# Mutational analysis of a minibinder designed against FlaF

The target is the flagellar biosynthesis regulator FlaF from Fodinicurvata, and the sequence used may represent one domain of the protein.

Target sequence: MTDSISPSMSKAYLNAYAQAQSMRSVRSREADIFRRVIWGLKEARKSGERMQTVRAISDARRLWGVVHDSVVHPENHYPDQLKASLASIALTVLREVQSEEPDLDFLISVTASVGEGLDDAPSSSSAENS

Starting binder, 83 residues: QAILRFFIRIADRMLAHILKRIDKLASSPNGNPEKIESFRRRFAELADILQNSKNLSPEDIFELFKELMSLLEEIEEEEEEEE

The site is a largely helical surface between target Tyr78 and Gly117, combining nonpolar side chains with serines and charged residues. The binder meets it with helices 1 and 3. All structures and changes in binding described here come from computation, not experiment. Each round mutates the running best binder and is compared with it.

## Round 1. Binder positions 6 and 10

The first round combines phenylalanine 6 to proline with isoleucine 10 to aspartate, both in helix 1. Phe6 rests against target Leu86 and Val114, and Ile10 against target Ile89 and Val110.

The pair is predicted to be severely damaging, and the starting design remains the running best. No reliable binding mode emerges. Proline may disrupt the helix, and aspartate would place a charge against nonpolar side chains, but their effects cannot be separated.

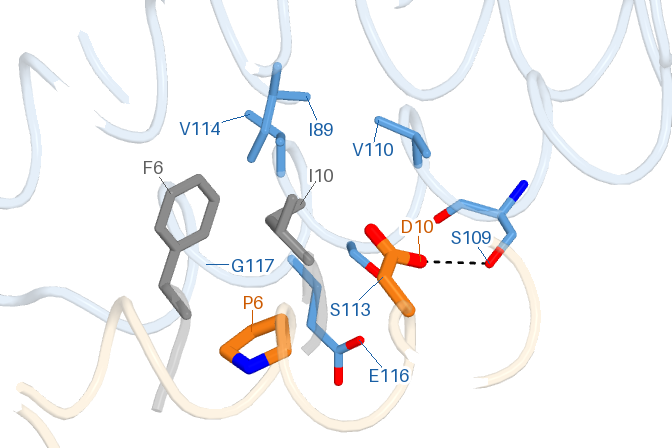
Phenylalanine 6 to proline and isoleucine 10 to aspartate near target Ile89, Val110 and Val114, with old side chains in gray, new ones in orange and target residues in blue. Throughout, dashed lines are the polar contacts of just the one model drawn; the description keeps to bonds found in a majority of the models.

## Round 2. Binder position 10

The mutation isoleucine 10 to leucine alters the branching of the side chain that contacts target Ile89 and Val110.

It is predicted to be tolerated, without an advantage, and is not retained. Leu10 keeps Ile89 but loses Val110. Elsewhere, binder Met14 and Pro58 reach target Thr92 and Leu82, respectively, while binder Phe6 leaves target Leu86. These gains and losses may roughly cancel.

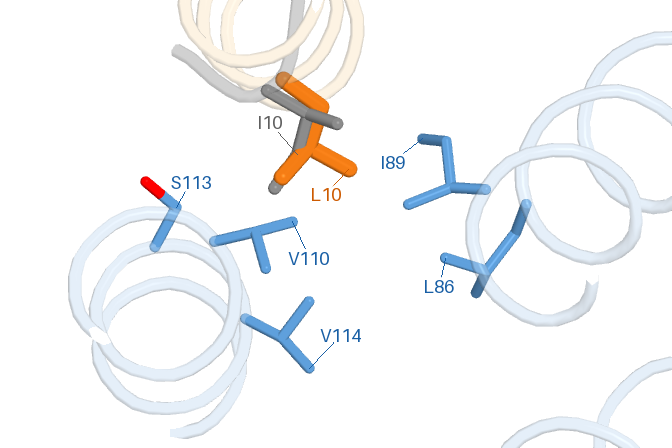
Isoleucine 10 to leucine, shown with target Leu86, Ile89 and Val110.

## Round 3. Binder position 17

In helix 1, His17 hydrogen-bonds to target Asp103 and lies against both that residue and Phe106. The mutation is histidine 17 to asparagine.

The modelled interface deteriorates sharply, and the mutation is discarded. The variant cannot be placed on the target with confidence. Asparagine can also form hydrogen bonds, so the reach and flat ring of histidine probably matter as well as its polarity.

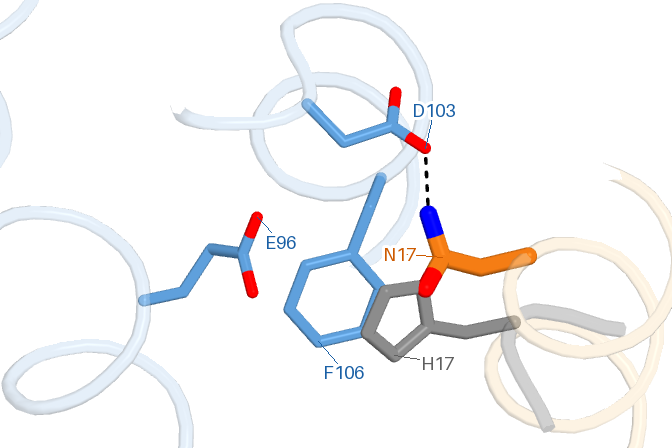
Histidine 17 to asparagine beside target Glu96, Asp103 and Phe106.

## Round 4. Binder position 9

This round changes arginine 9 to lysine, at a helix 1 position that forms a salt bridge with target Glu116.

The variant performs about equally in silico, so Arg9 stays. Lys9 preserves the salt bridge and also touches target Ser113, suggesting that either long, positively charged side chain can serve here.

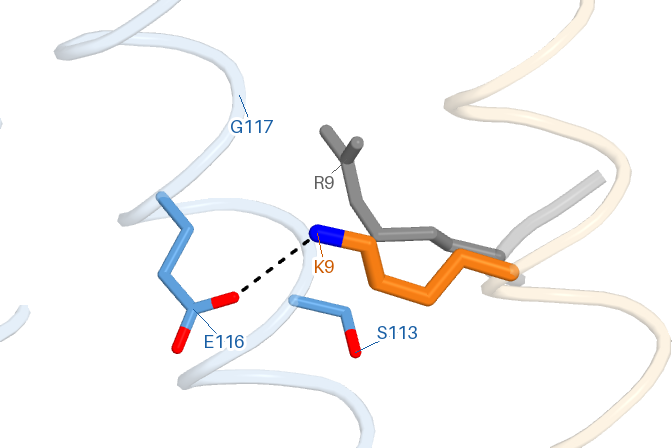
Arginine 9 to lysine with target Ser113, Glu116 and Gly117.

## Round 5. Binder position 7

Phe7, in helix 1, has no persistent contact with the target. The mutation is phenylalanine 7 to methionine.

This variant outperforms the starting design in silico and becomes the running best. Met7 settles against target Leu82 and Leu86. Its flexible, unbranched chain probably reaches a nonpolar patch that the rigid ring does not engage.

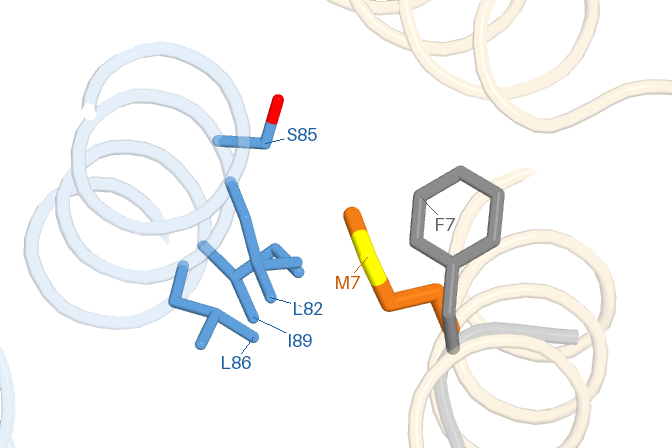
Phenylalanine 7 to methionine near target Leu82, Leu86 and Ile89.

## Round 6. Binder position 62

In helix 3, phenylalanine 62 to threonine replaces a ring that lies against target Gln81 and Leu82.

The mutation is predicted to be damaging and is not kept. Thr62 still touches Gln81 and hydrogen-bonds to its backbone, but no longer reaches Leu82. Binder Met7 trades target Leu82 for Ser85, binder Met69 loses target Ile89, and binder Met14 gains target Thr92. The hydrogen bond apparently fails to repay the lost nonpolar packing.

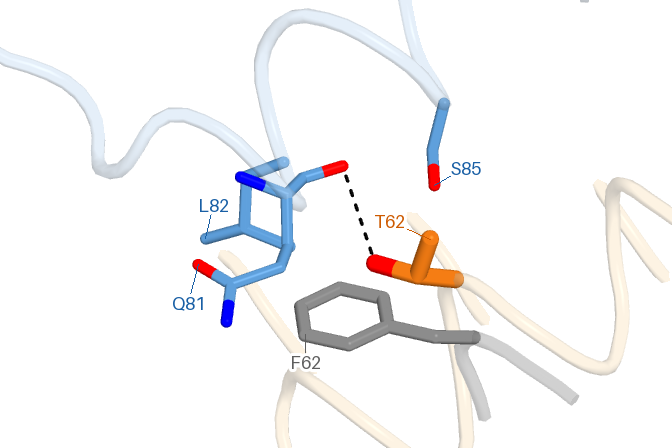
Phenylalanine 62 to threonine with target Gln81, Leu82 and Ser85.

## Round 7. Binder positions 14 and 76

Methionine 14 to tryptophan is paired with glutamate 76 to phenylalanine. Met14, in helix 1, contacts target Phe106, while Glu76, in helix 3, forms a salt bridge with target Arg95.

The double mutant underperforms by a wide margin in silico, and neither change is retained. Its position on the target is uncertain. Tryptophan may be too bulky, the lost salt bridge may be costly, or both.

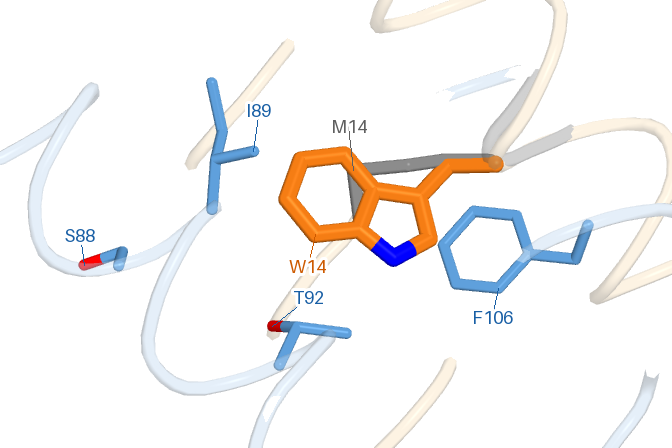
Methionine 14 to tryptophan, with the variant overlaid on the earlier design's pose, near target Ile89, Thr92 and Phe106.

## Round 8. Binder position 20

Lys20, in helix 1, forms salt bridges with target Asp103 and Asp105. The mutation is lysine 20 to histidine.

The predicted damage is severe, and Lys20 stays. No dependable model of the complex is obtained. Histidine is shorter and mostly uncharged at neutral pH, which probably makes it a poor partner for these aspartates.

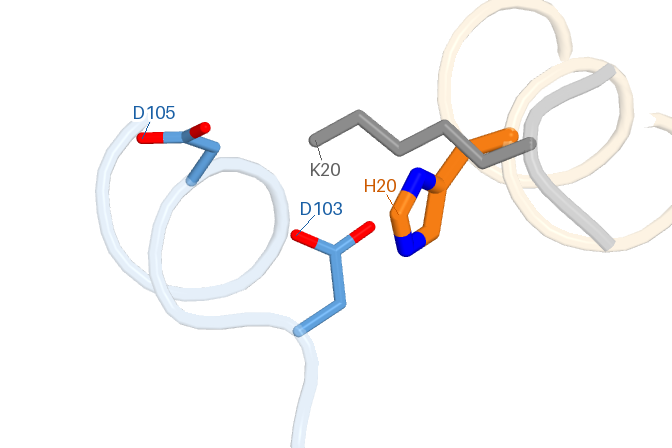
Lysine 20 to histidine beside target Asp103 and Asp105.

## Round 9. Binder position 62

The mutation phenylalanine 62 to asparagine puts an amide in place of the ring contacting target Gln81 and Leu82.

The modelled interface deteriorates, leaving the running best unchanged. Asn62 touches Gln81 and hydrogen-bonds to target Ser85, but loses Leu82, and binder Met69 again separates from target Ile89. As with threonine, a polar contact seems a poor exchange for the ring's nonpolar surface.

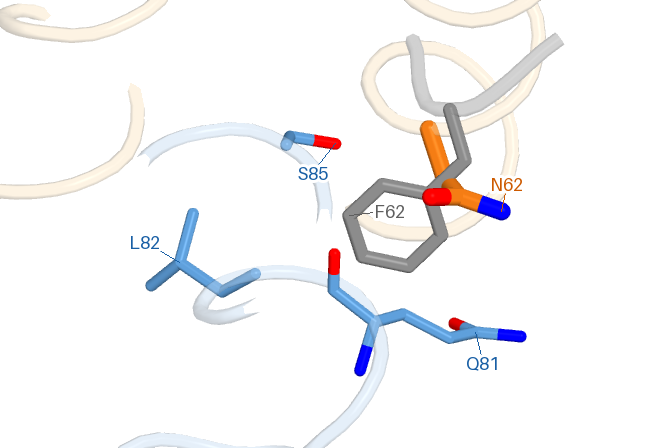
Phenylalanine 62 to asparagine with target Gln81, Leu82 and Ser85.

## Round 10. Binder position 14

Here methionine 14 to threonine shortens the side chain that meets target Phe106.

The variant underperforms in silico and is set aside. Thr14 only grazes target Ile89 and Phe106. It is probably too short to fill the space between them, and its β-branched shape is less suited to a helix.

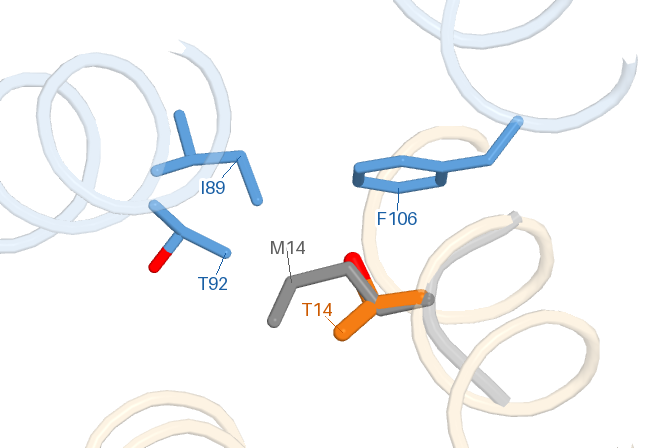
Methionine 14 to threonine near target Ile89, Thr92 and Phe106.

## Round 11. Binder position 3

Near the start of helix 1, Ile3 contacts target Tyr78 and Leu82. The mutation is isoleucine 3 to glutamine.

This change is predicted to be damaging, so Ile3 is kept. Gln3 retains Leu82 but loses Tyr78, while binder Phe6 and Met7 gain target Gly117 and Ser85, respectively. A polar amide likely complements the aromatic and aliphatic surface less well than isoleucine.

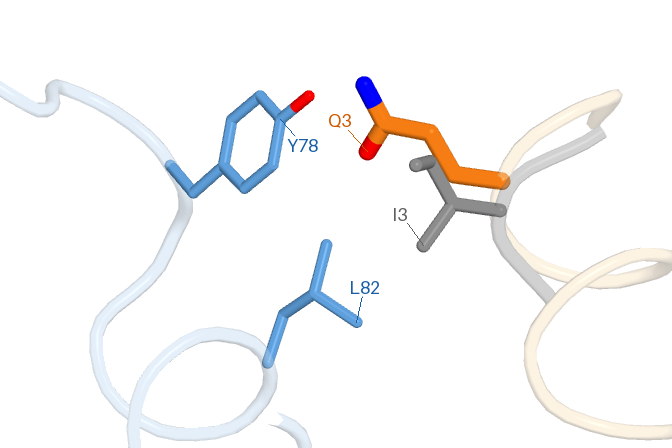
Isoleucine 3 to glutamine beside target Tyr78 and Leu82.

## Round 12. Binder position 62

With phenylalanine 62 to histidine, a smaller, polar ring replaces the one lying against target Gln81 and Leu82.

The modelled interface deteriorates drastically, and the mutation is dropped. The prediction yields no trustworthy placement. Taken with threonine and asparagine, this suggests that the position needs nonpolar bulk, not merely a ring. The contacts do not explain why histidine fares worst.

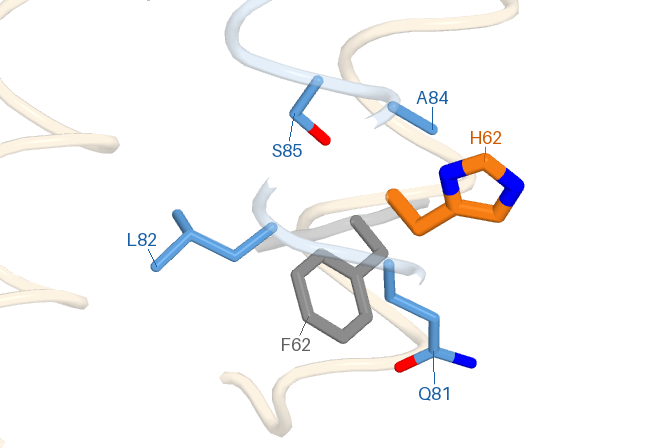
Phenylalanine 62 to histidine with target Gln81, Leu82, Ala84 and Ser85.

## Round 13. Binder position 13

In the running best, Arg13 of helix 1 lies against target Ser109. The mutation is arginine 13 to leucine.

The variant underperforms in silico and is not adopted. Yet Leu13 touches target Phe106, Ser109 and Val110, and binder Met7 gains target Ser85, so the contacts alone do not account for the result. Leucine may sacrifice a useful charge near an acidic surface, or the ability to hydrogen-bond to target Ser113, as Arg13 does in the starting design.

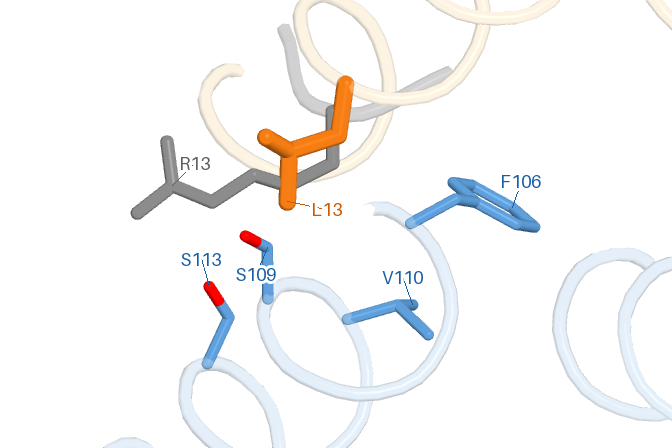
Arginine 13 to leucine near target Phe106, Ser109, Val110 and Ser113.

## Round 14. Binder position 14

The mutation methionine 14 to phenylalanine introduces a ring at the position contacting target Phe106.

It is predicted to be advantageous and joins Met7 in the running best. Phe14 keeps Phe106 and extends to target Ile89 and Thr92, probably filling space that methionine occupies only partly and threonine leaves largely open. Whether tryptophan exceeds the available room remains unresolved, since it was not tested alone.

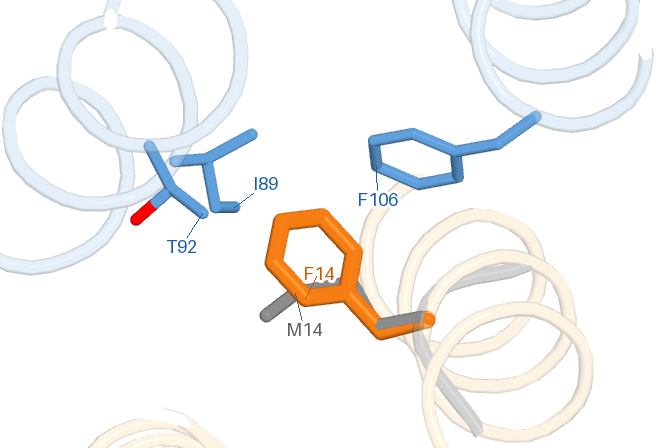
Methionine 14 to phenylalanine with target Ile89, Thr92 and Phe106.

## Round 15. Binder positions 20 and 21

Lysine 20 to arginine is combined with arginine 21 to lysine in helix 1. Lys20 lies against target Asp103 and forms salt bridges with it and Asp105, while Arg21 pairs with target Glu96.

The modelled interface improves, and both mutations are carried forward. Arg20 keeps its interactions with Asp103 but not Asp105, and Lys21 maintains the bridge to Glu96. Binder Glu76 also comes close to the like-charged target Glu96. These contacts offer no clear reason for the gain, and neither mutation can be credited alone.

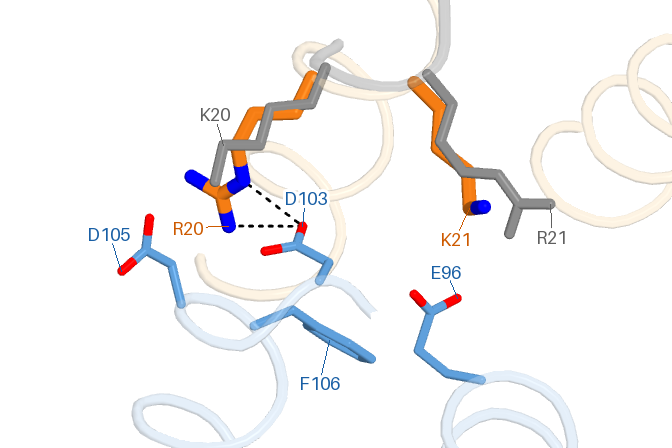
Lysine 20 to arginine and arginine 21 to lysine near target Glu96, Asp103 and Asp105.

## Round 16. Binder positions 7 and 17

This round pairs methionine 7 to glutamine with histidine 17 to lysine. Met7 now contacts target Leu82 and Ile89. His17 hydrogen-bonds to target Glu96 and Asp103 and rests against them and Phe106.

The combination is predicted to be highly damaging and is discarded. No convincing bound arrangement is found. Glutamine brings polarity to a nonpolar patch, and lysine lacks the histidine ring, so either could be responsible. The latter would agree with the asparagine result in round 3.

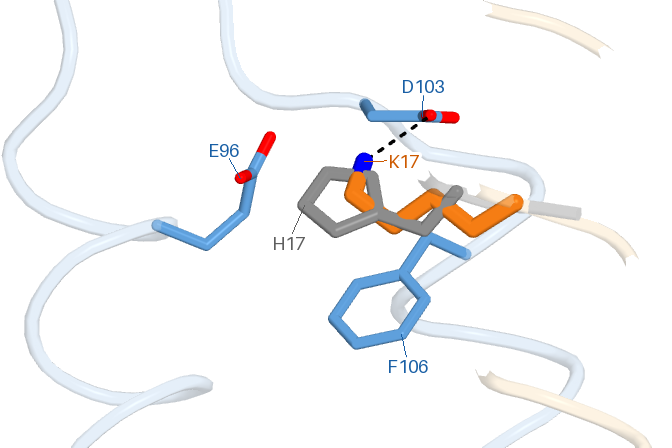
Histidine 17 to lysine beside target Glu96, Asp103 and Phe106.

## Round 17. Binder position 72

Leu72, in helix 3, makes only marginal contact with target Thr92. The mutation is leucine 72 to glycine.

The variant underperforms in silico, and Leu72 stays. Gly72 has no lasting target contact, and binder Met69 loses target Ile89. The cost may be indirect, since glycine tends to destabilize helices and could loosen the support for neighbouring interface residues.

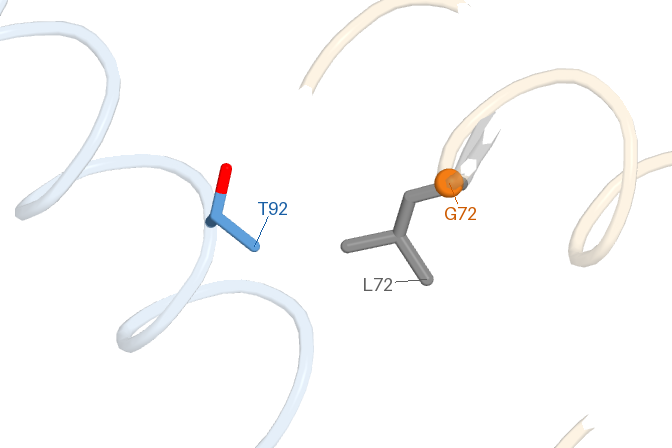
Leucine 72 to glycine near target Thr92.

## Round 18. Binder position 6

The mutation phenylalanine 6 to methionine replaces a ring that now contacts target Leu86, Ser113 and Val114.

This variant outperforms the running best in silico and takes its place. Met6 keeps Val114 and reaches target Gly117, while giving up Leu86 and Ser113. The flexible chain may fit more closely against the shallow surface at the glycine, although the contacts alone do not establish this.

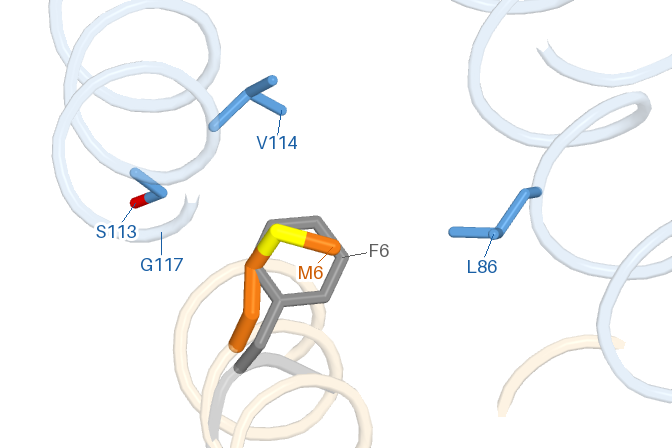
Phenylalanine 6 to methionine with target Leu86, Ser113, Val114 and Gly117.

## The resulting design

The best design overall is the round 18 variant, which differs from the start by Met6, Met7, Phe14, Arg20 and Lys21. It far outperforms the starting design in silico, and its interface is predicted with confidence.

Final binder sequence: QAILRMMIRIADRFLAHILRKIDKLASSPNGNPEKIESFRRRFAELADILQNSKNLSPEDIFELFKELMSLLEEIEEEEEEEE

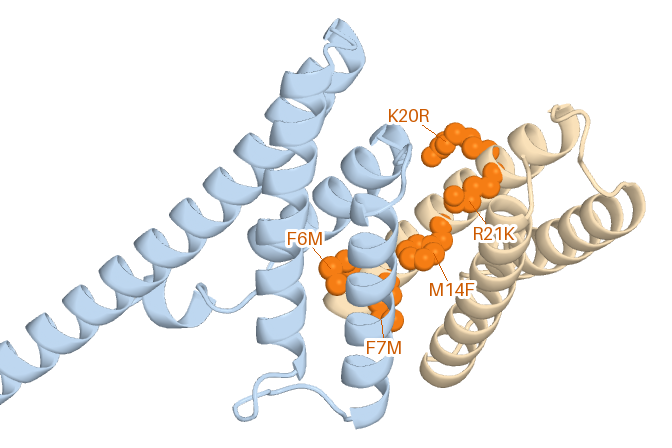
The whole final complex, with the target in pale blue, the binder in pale orange and side chains that differ from the start as orange spheres.

## What the predictions favor against FlaF

The predictions favor a nonpolar stripe along binder helix 1. Ile3 covers target Tyr78 and Leu82, flexible methionines at 6 and 7 meet target Val114, Gly117, Leu82 and Leu86, and isoleucine or leucine at 10 contacts target Ile89. Phenylalanine at 14 spans target Ile89, Thr92 and Phe106. On helix 3, phenylalanine is preferred at 62, against target Gln81 and Leu82. Binder Phe65 and Met69 also contact target Ile89, though neither was varied.

Around this stripe, the models favor basic and hydrogen-bonding side chains: arginine or lysine at 9 for target Glu116, arginine at 13 near target Ser109 and Ser113, and histidine at 17 for target Glu96, Asp103 and Phe106. Positive charges at 20 and 21 meet target Asp103 and Glu96, with Arg20 and Lys21 favored as a pair. Binder Lys24 and Glu76 add salt bridges to target Glu101 and Arg95, respectively, but their individual value is untested.

The predictions argue against polar replacements at binder positions 3, 14 and 62, even where a hydrogen bond results, and against leucine at 13, asparagine at 17, histidine at 20 and glycine at 72. Proline at 6 with aspartate at 10, glutamine at 7 with lysine at 17, and tryptophan at 14 with phenylalanine at 76 are strongly disfavored as pairs. Overall, the models favor side chains whose shape and polarity match the local surface over those that simply add contacts.